The target is a DNA-binding protein from Pseudomonadota. Its binding site runs along strands and their adjoining loops to a helix, and it is rich in arginine and lysine, with a few nonpolar side chains among them.

Target sequence: MAEKAAVTTIPLSKLIAELATQHDLPKKAVAALFDDFVGLTVKNLKKGNKVRITGLGILQVRRRAARMGRNPATGEAIKIKASKKVAFRVAKDLKEAI

The binder is a 68-residue minibinder that meets this surface with two helices.

Starting binder sequence: SEGLRKDLQELYNEFMAEYMEIVRDAQEYAEAQGISFEEAMSKFFSAAVKLNEEWYLSTKADILEDYQ

This is the structural model for those sequences.
């Protein structure tokens, strides 16, 4: 198959407008709910909790321990600081739906 | 199921990729410090190994829960 044409990124504001119309709610009220949802998600991730968004997937912070490495310019051993990575694992239901 | 098998294989591949990276870093560190690989791993890389294993087991449980 030929390569597909350009991909469109749908912003959250468009989904908010559609939901507001569908539910006969002010856009501002729906936007506030999504702002709060994001805040609660970040708060829980900061605590080390996972956030399961049923039907979509699980957000989590993956930690990597501090460890030793080698400076590529000098060859000397160095300490690599611990790090965090935010990951998303897709739910089974989403994989099956698409 | 085929979906479960694929998900578990992908997770195992991620786990092993991280583990092999830790092994490589330990080998390079041991050479730089003039110590054995075993000493490097046990003294300087054990936390990294443990976190990778904990992540693997926790994530495996999440996948299995999706298929229950």
């Amino acid at each position: 198959m030929a390569e597909k044409a350009a991909v469109t990124t749908i912003p959250l504001s468009k989904l908010i407008a559609e939901l507001a119309t569908q539910h006969d709610l002010p856009k501002k009220a729906v936007a506030a709910l999504f702002d709060d949802f994001v805040g609660l998600t970040v708060k829980n991730l900061k605590k080390g909790n996972k956030v399961r968004i049923t039907g979509l997937g699980i957000l989590q912070v993956r930690r990597r321990a501090a460890r030793m490495g080698r400076n590529p310019a000098t060859g000397e051993a160095i300490k690599i600081k611990a790090s965090k990575k935010v990951a998303f694992r897709v739910a089974k239901d989403l994989k099956e739906a698409i | 199921s085929e979906g479960l098998r694929k998900d578990l294989q992908e997770l195992y591949n991620e786990f092993m990729a991280e583990y092999m990276e830790i092994v490589r870093d330990a080998q390079e560190y041991a050479e730089a410090q003039g110590i054995s690989f075993e000493e490097a791993m046990s003294k300087f890389f054990s936390a990294a190994v443990k976190l990778n294993e904990e992540w693997y087991l926790s994530t495996k449980a999440d996948i299995l829960e999706d298929y229950q």

All structures and binding outcomes here are computed, and none is measured. Each trial makes one change to the running best, which at first is the starting design.

Trial 1 makes the change I63E in binder helix 2. With I63E, the complex is predicted to stay about as stable as before. Isoleucine rests against target R89, whereas glutamate forms a salt bridge with it. Elsewhere, binder E14 gains a bridge to target R62 and binder D66 loses its bridge to target R52. These gains and losses may cancel, and I63 stays.

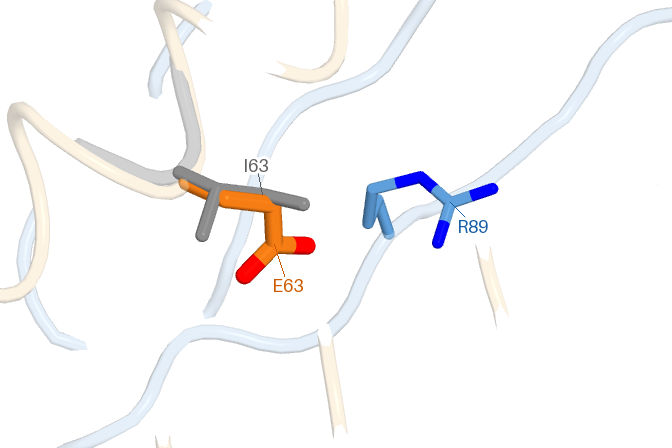
I63E beside target R89, with the old side chain gray, the new one orange and the target residue blue. Dashes in these pictures mark polar contacts in a single prediction; the text goes by what most predictions agree on, which may be fewer bonds.

In trial 2, the D66N variant of the binder loses predicted affinity. D66, in helix 2, pairs with target R52, and asparagine has a similar shape without the charge. Loss of that attraction is a plausible cause, but the variant cannot be placed reliably on the target, so its contacts are unknown. D66 is retained.

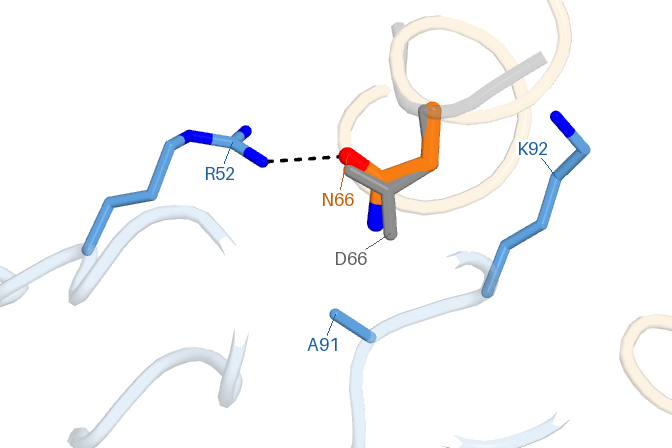
D66N with target R52, A91 and K92.

Trial 3 tests Y29F in helix 1, and computed binding is essentially unaltered. Both rings lie against target M68 and A77, which suggests that the tyrosine hydroxyl adds little. The starting design remains the running best.

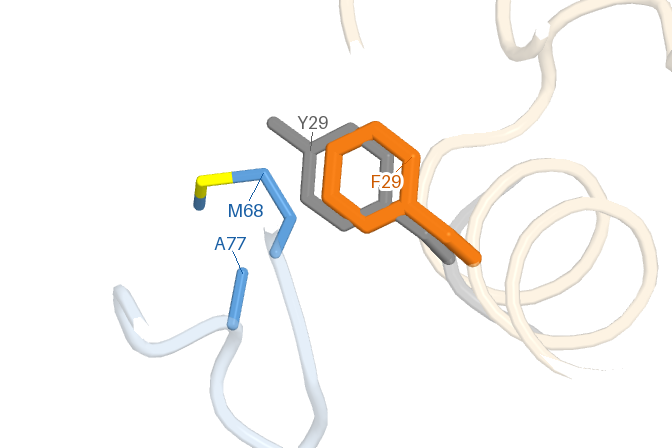
Y29F with target M68 and A77.

Trial 4 introduces F45I in helix 2. Owing to this change, the modelled complex strengthens. Phenylalanine touches target R67 and M68, while isoleucine makes no consistent target contact. Binder I22 and D25 now pack against target R67, and D25 also against target I80, although binder E18 loses its salt bridge to R67. Removing the bulky ring may let helix 1 settle against the target. F45I is carried forward.

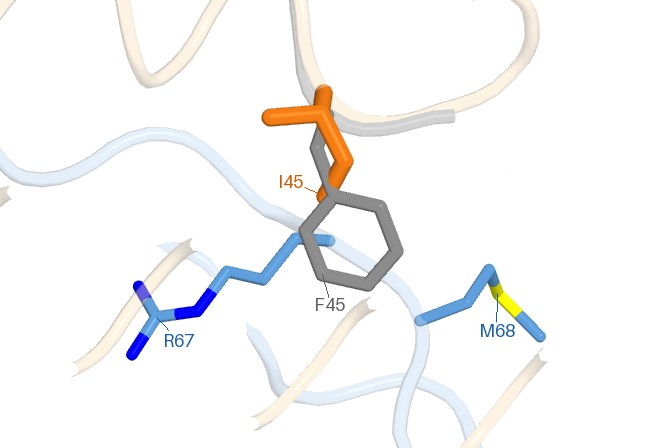
F45I with target R67 and M68.

Trial 5 repeats Y29F on the new running best, and the variant keeps about the same predicted affinity. Either ring covers target M68, G69 and A77, and binder I45 picks up a contact with target R67. The hydroxyl again seems dispensable, but removing it brings no clear benefit, so Y29 stays.

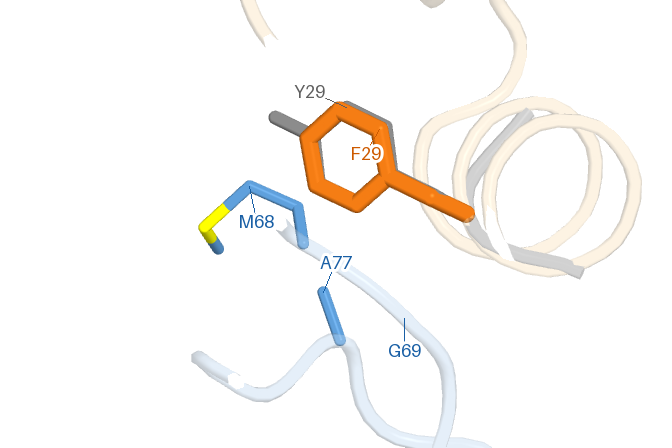
Y29F with target M68, G69 and A77.

For E28D in trial 6, the computation gives much the same binding. In the running best, this helix 1 glutamate lies against target R70 and forms a salt bridge with it. The shorter aspartate does both as well, so reach appears not to be limiting. The change is not adopted.

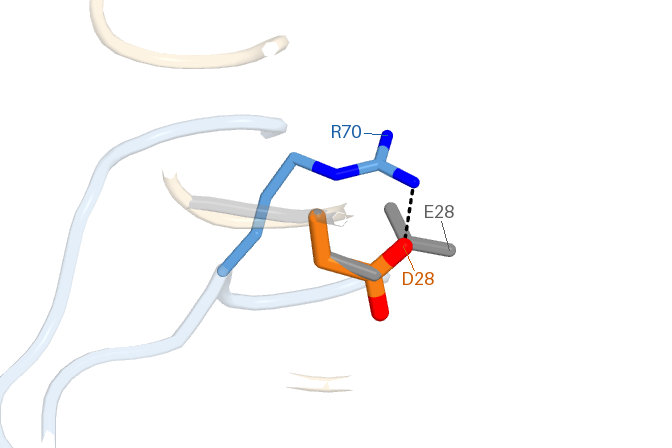
E28D with target R70.

Trial 7 places E65Q near the end of helix 2, and the complex is expected to hold about as before. A hydrogen bond replaces the salt bridge to target R52, and packing against that arginine persists. A neutral amide thus seems adequate here, unlike at neighbouring binder position 66. The running best keeps E65.

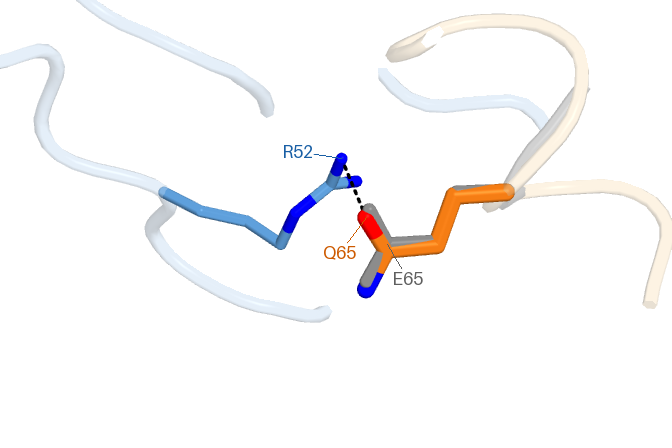
E65Q with target R52.

In trial 8, the Y67W variant roughly keeps its predicted affinity. Tryptophan leans on target K92 from the end of helix 2, as tyrosine does. Binder D66 also comes to touch K92 but gives up its salt bridge to target R52. The larger ring offers no evident net advantage and is set aside.

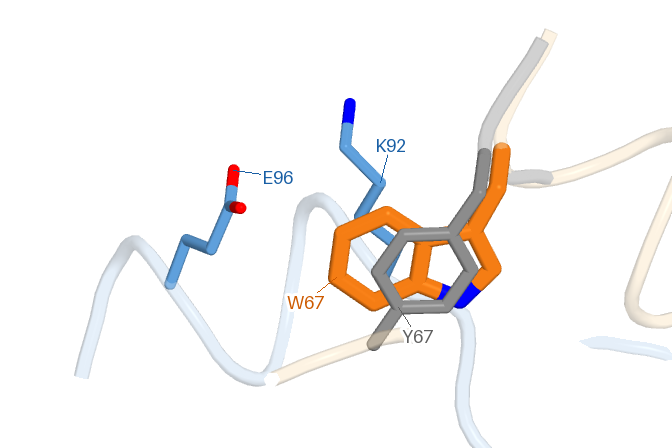
Y67W with target K92 and E96.

Trial 9 tests A32L in helix 1, and computed binding is about level. Leucine touches target R70 and A77, just as alanine does. Binder F44 gains a contact with target R67, while binder Y29 and Q33 lose theirs with target G69 and A77, respectively. The extra bulk seems merely to redistribute the packing, and A32 remains.

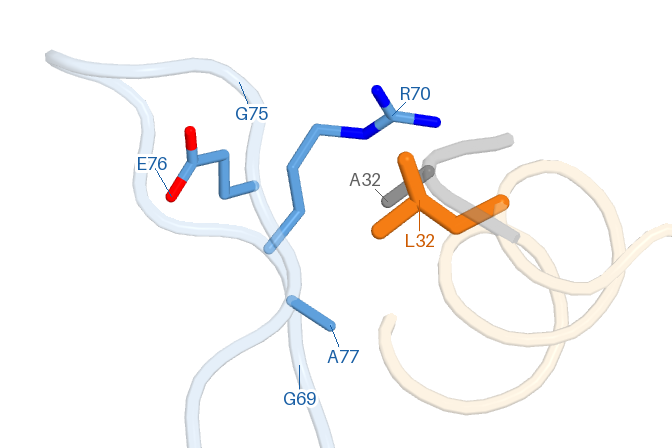
A32L with target G69, R70, G75, E76 and A77.

Trial 10 introduces T59K in helix 2. Owing to this change, the predicted complex weakens. Both side chains lie against target R89, but lysine brings a positive charge next to that arginine. R89 loses its salt bridge to binder E14 and pairs with binder D66, which also touches target K92. Charge repulsion and the disturbed pairing probably contribute, and the change is dropped.

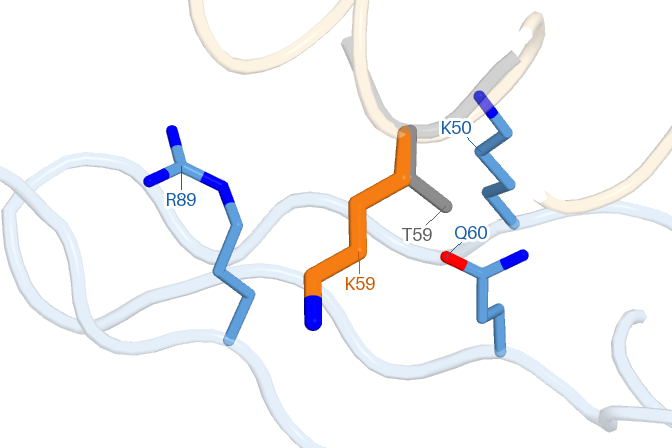
T59K with target K50, Q60 and R89.

In trial 11, the D7F variant loses affinity in the model. D7, early in helix 1, forms a salt bridge with target K95. Phenylalanine instead rests on target K92 and K95. A ring can lie along the hydrocarbon part of a lysine, but here that apparently fails to make up for the lost charge pair. D7 stays.

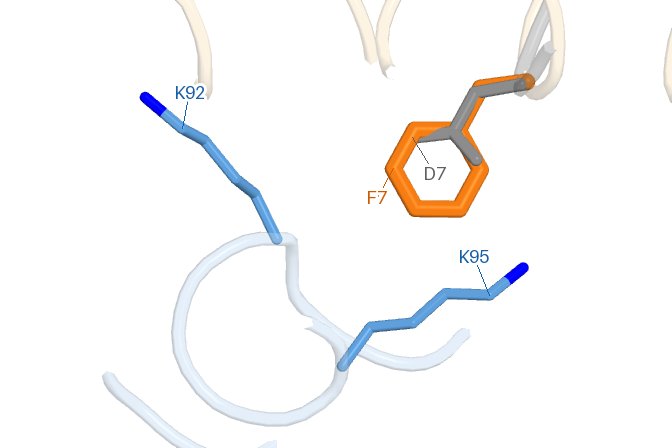
D7F with target K92 and K95.

For W55Y in trial 12, computed binding is little altered. The helix 2 tryptophan hydrogen-bonds to target Q60 and lies against target R62, whereas tyrosine packs against both. Binder T59 takes up a hydrogen bond to Q60, binder E14 gains a salt bridge to R62, and binder D66 touches target K92. These adjustments may compensate for the smaller ring. W55 is retained.

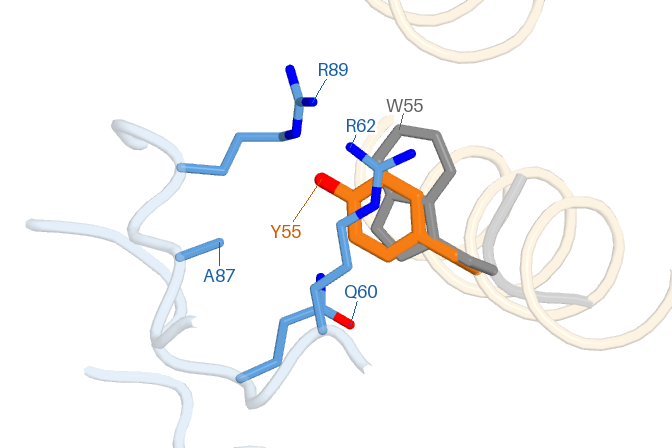
W55Y with target Q60, R62, A87 and R89.

Trial 13 makes the change E28G in helix 1, and as a result the modelled complex strengthens. Glutamate packs against target R70 and forms a salt bridge with it, while glycine hardly reaches it. The contacts do not explain the gain, and glycine usually destabilizes a helix. Since aspartate keeps the bridge without improving the prediction, this charge pair may simply be of little net value. E28G joins F45I in the running best.

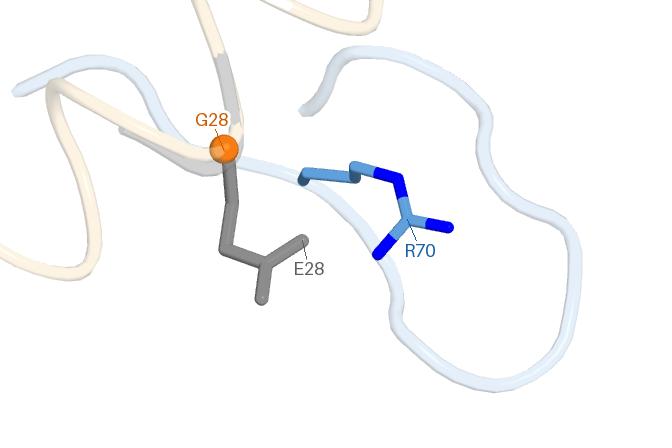
E28G with target R70.

In trial 14, the I45Q variant gains predicted affinity. In the current running best, the helix 2 isoleucine touches target M68. Glutamine lies along target R67 and hydrogen-bonds to the backbone of M68. A flexible side chain with a polar tip probably suits this stretch of strand better than phenylalanine or isoleucine, since it can both pack and satisfy a backbone group. I45Q is carried forward.

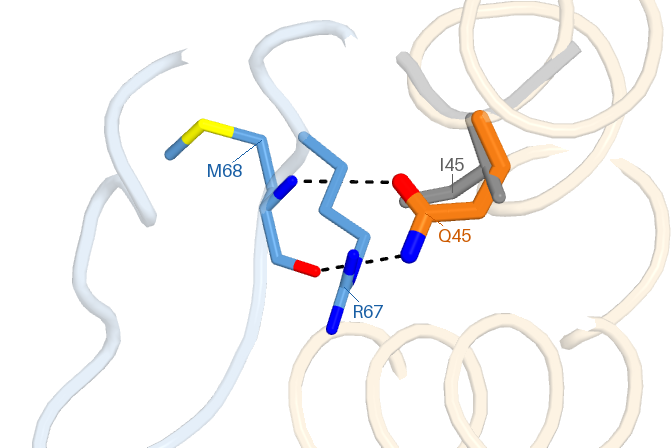
I45Q with target R67 and M68.

Trial 15 tests I22D in helix 1, and computed binding is weaker. Isoleucine packs against target R67, whereas aspartate forms salt bridges with target R64 and R67. Binder E18 and E21 gain bridges to target R62 and R64, respectively. However, R67 loses its bridge to E18 and its packing with binder Q45, and binder E65 no longer packs against target R52. The new charge pairs seem a poor exchange for nonpolar support beneath R67, so I22 stays.

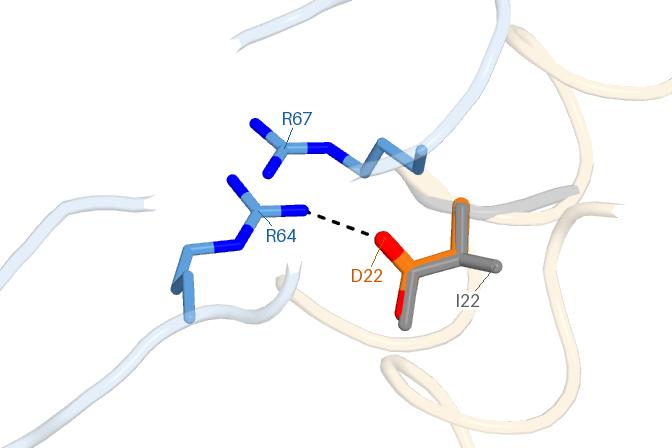
I22D with target R64 and R67.

Trial 16 introduces L51H in helix 2. Owing to this change, the complex is predicted to weaken. Leucine fits against target R63, R64 and A65. Histidine still touches R63 and A65 and hydrogen-bonds to the R63 backbone, but it leaves R64. Binder Q45 and D62 lose packing with target R67 and K50, respectively, and binder N52 loses its hydrogen bond to target R62, while binder D66 gains contact with target K92. The scattered losses likely outweigh the additions, and L51 is kept.

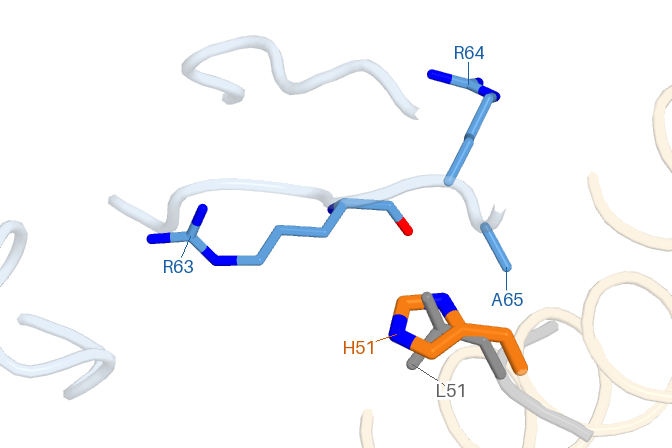
L51H with target R63, R64 and A65.

The best design overall comes from trial 14 and differs from the start by E28G and F45Q, the latter by way of isoleucine. Its predicted binding is far better than that of the starting design, and its interface is modelled with confidence.

Final binder sequence: SEGLRKDLQELYNEFMAEYMEIVRDAQGYAEAQGISFEEAMSKFQSAAVKLNEEWYLSTKADILEDYQ

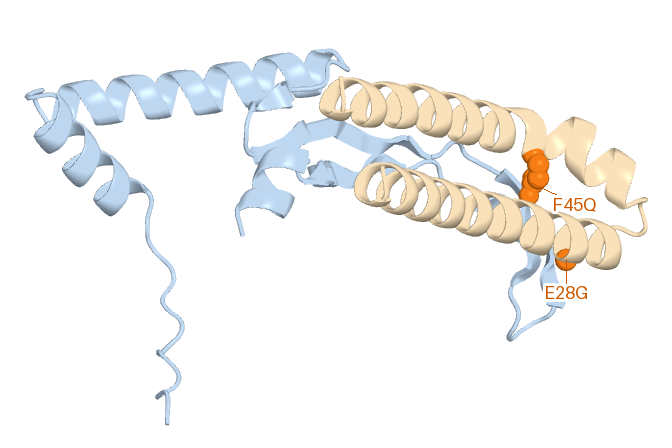
The final complex, with the target pale blue, the binder pale orange and the changes E28G and F45Q marked by orange spheres.

Against this target, the predictions favor acidic side chains placed opposite the basic ones. Binder D7 pairs with target K95, E14 with target R89, and E18, E21 and D25 with target R67, while binder D62, E65 and D66 gather around target R52. Charge appears important at binder positions 7 and 66, whereas position 65 accepts an amide and position 28 does better as glycine than as either acid.

The predictions also favor nonpolar packing among these charges, with binder I22 against target R67 and binder L51 against target R63 to A65. Binder positions 29, 55 and 67 each tolerate the other aromatic ring tried, and position 45 does best with a glutamine that reaches the backbone of target M68. The choices to avoid, by these models, are a positive charge beside target R89, removal of the acid at binder position 7 or 66, and trading the aliphatic side chain at position 22 or 51 for a polar one, even when it adds a salt bridge or hydrogen bond.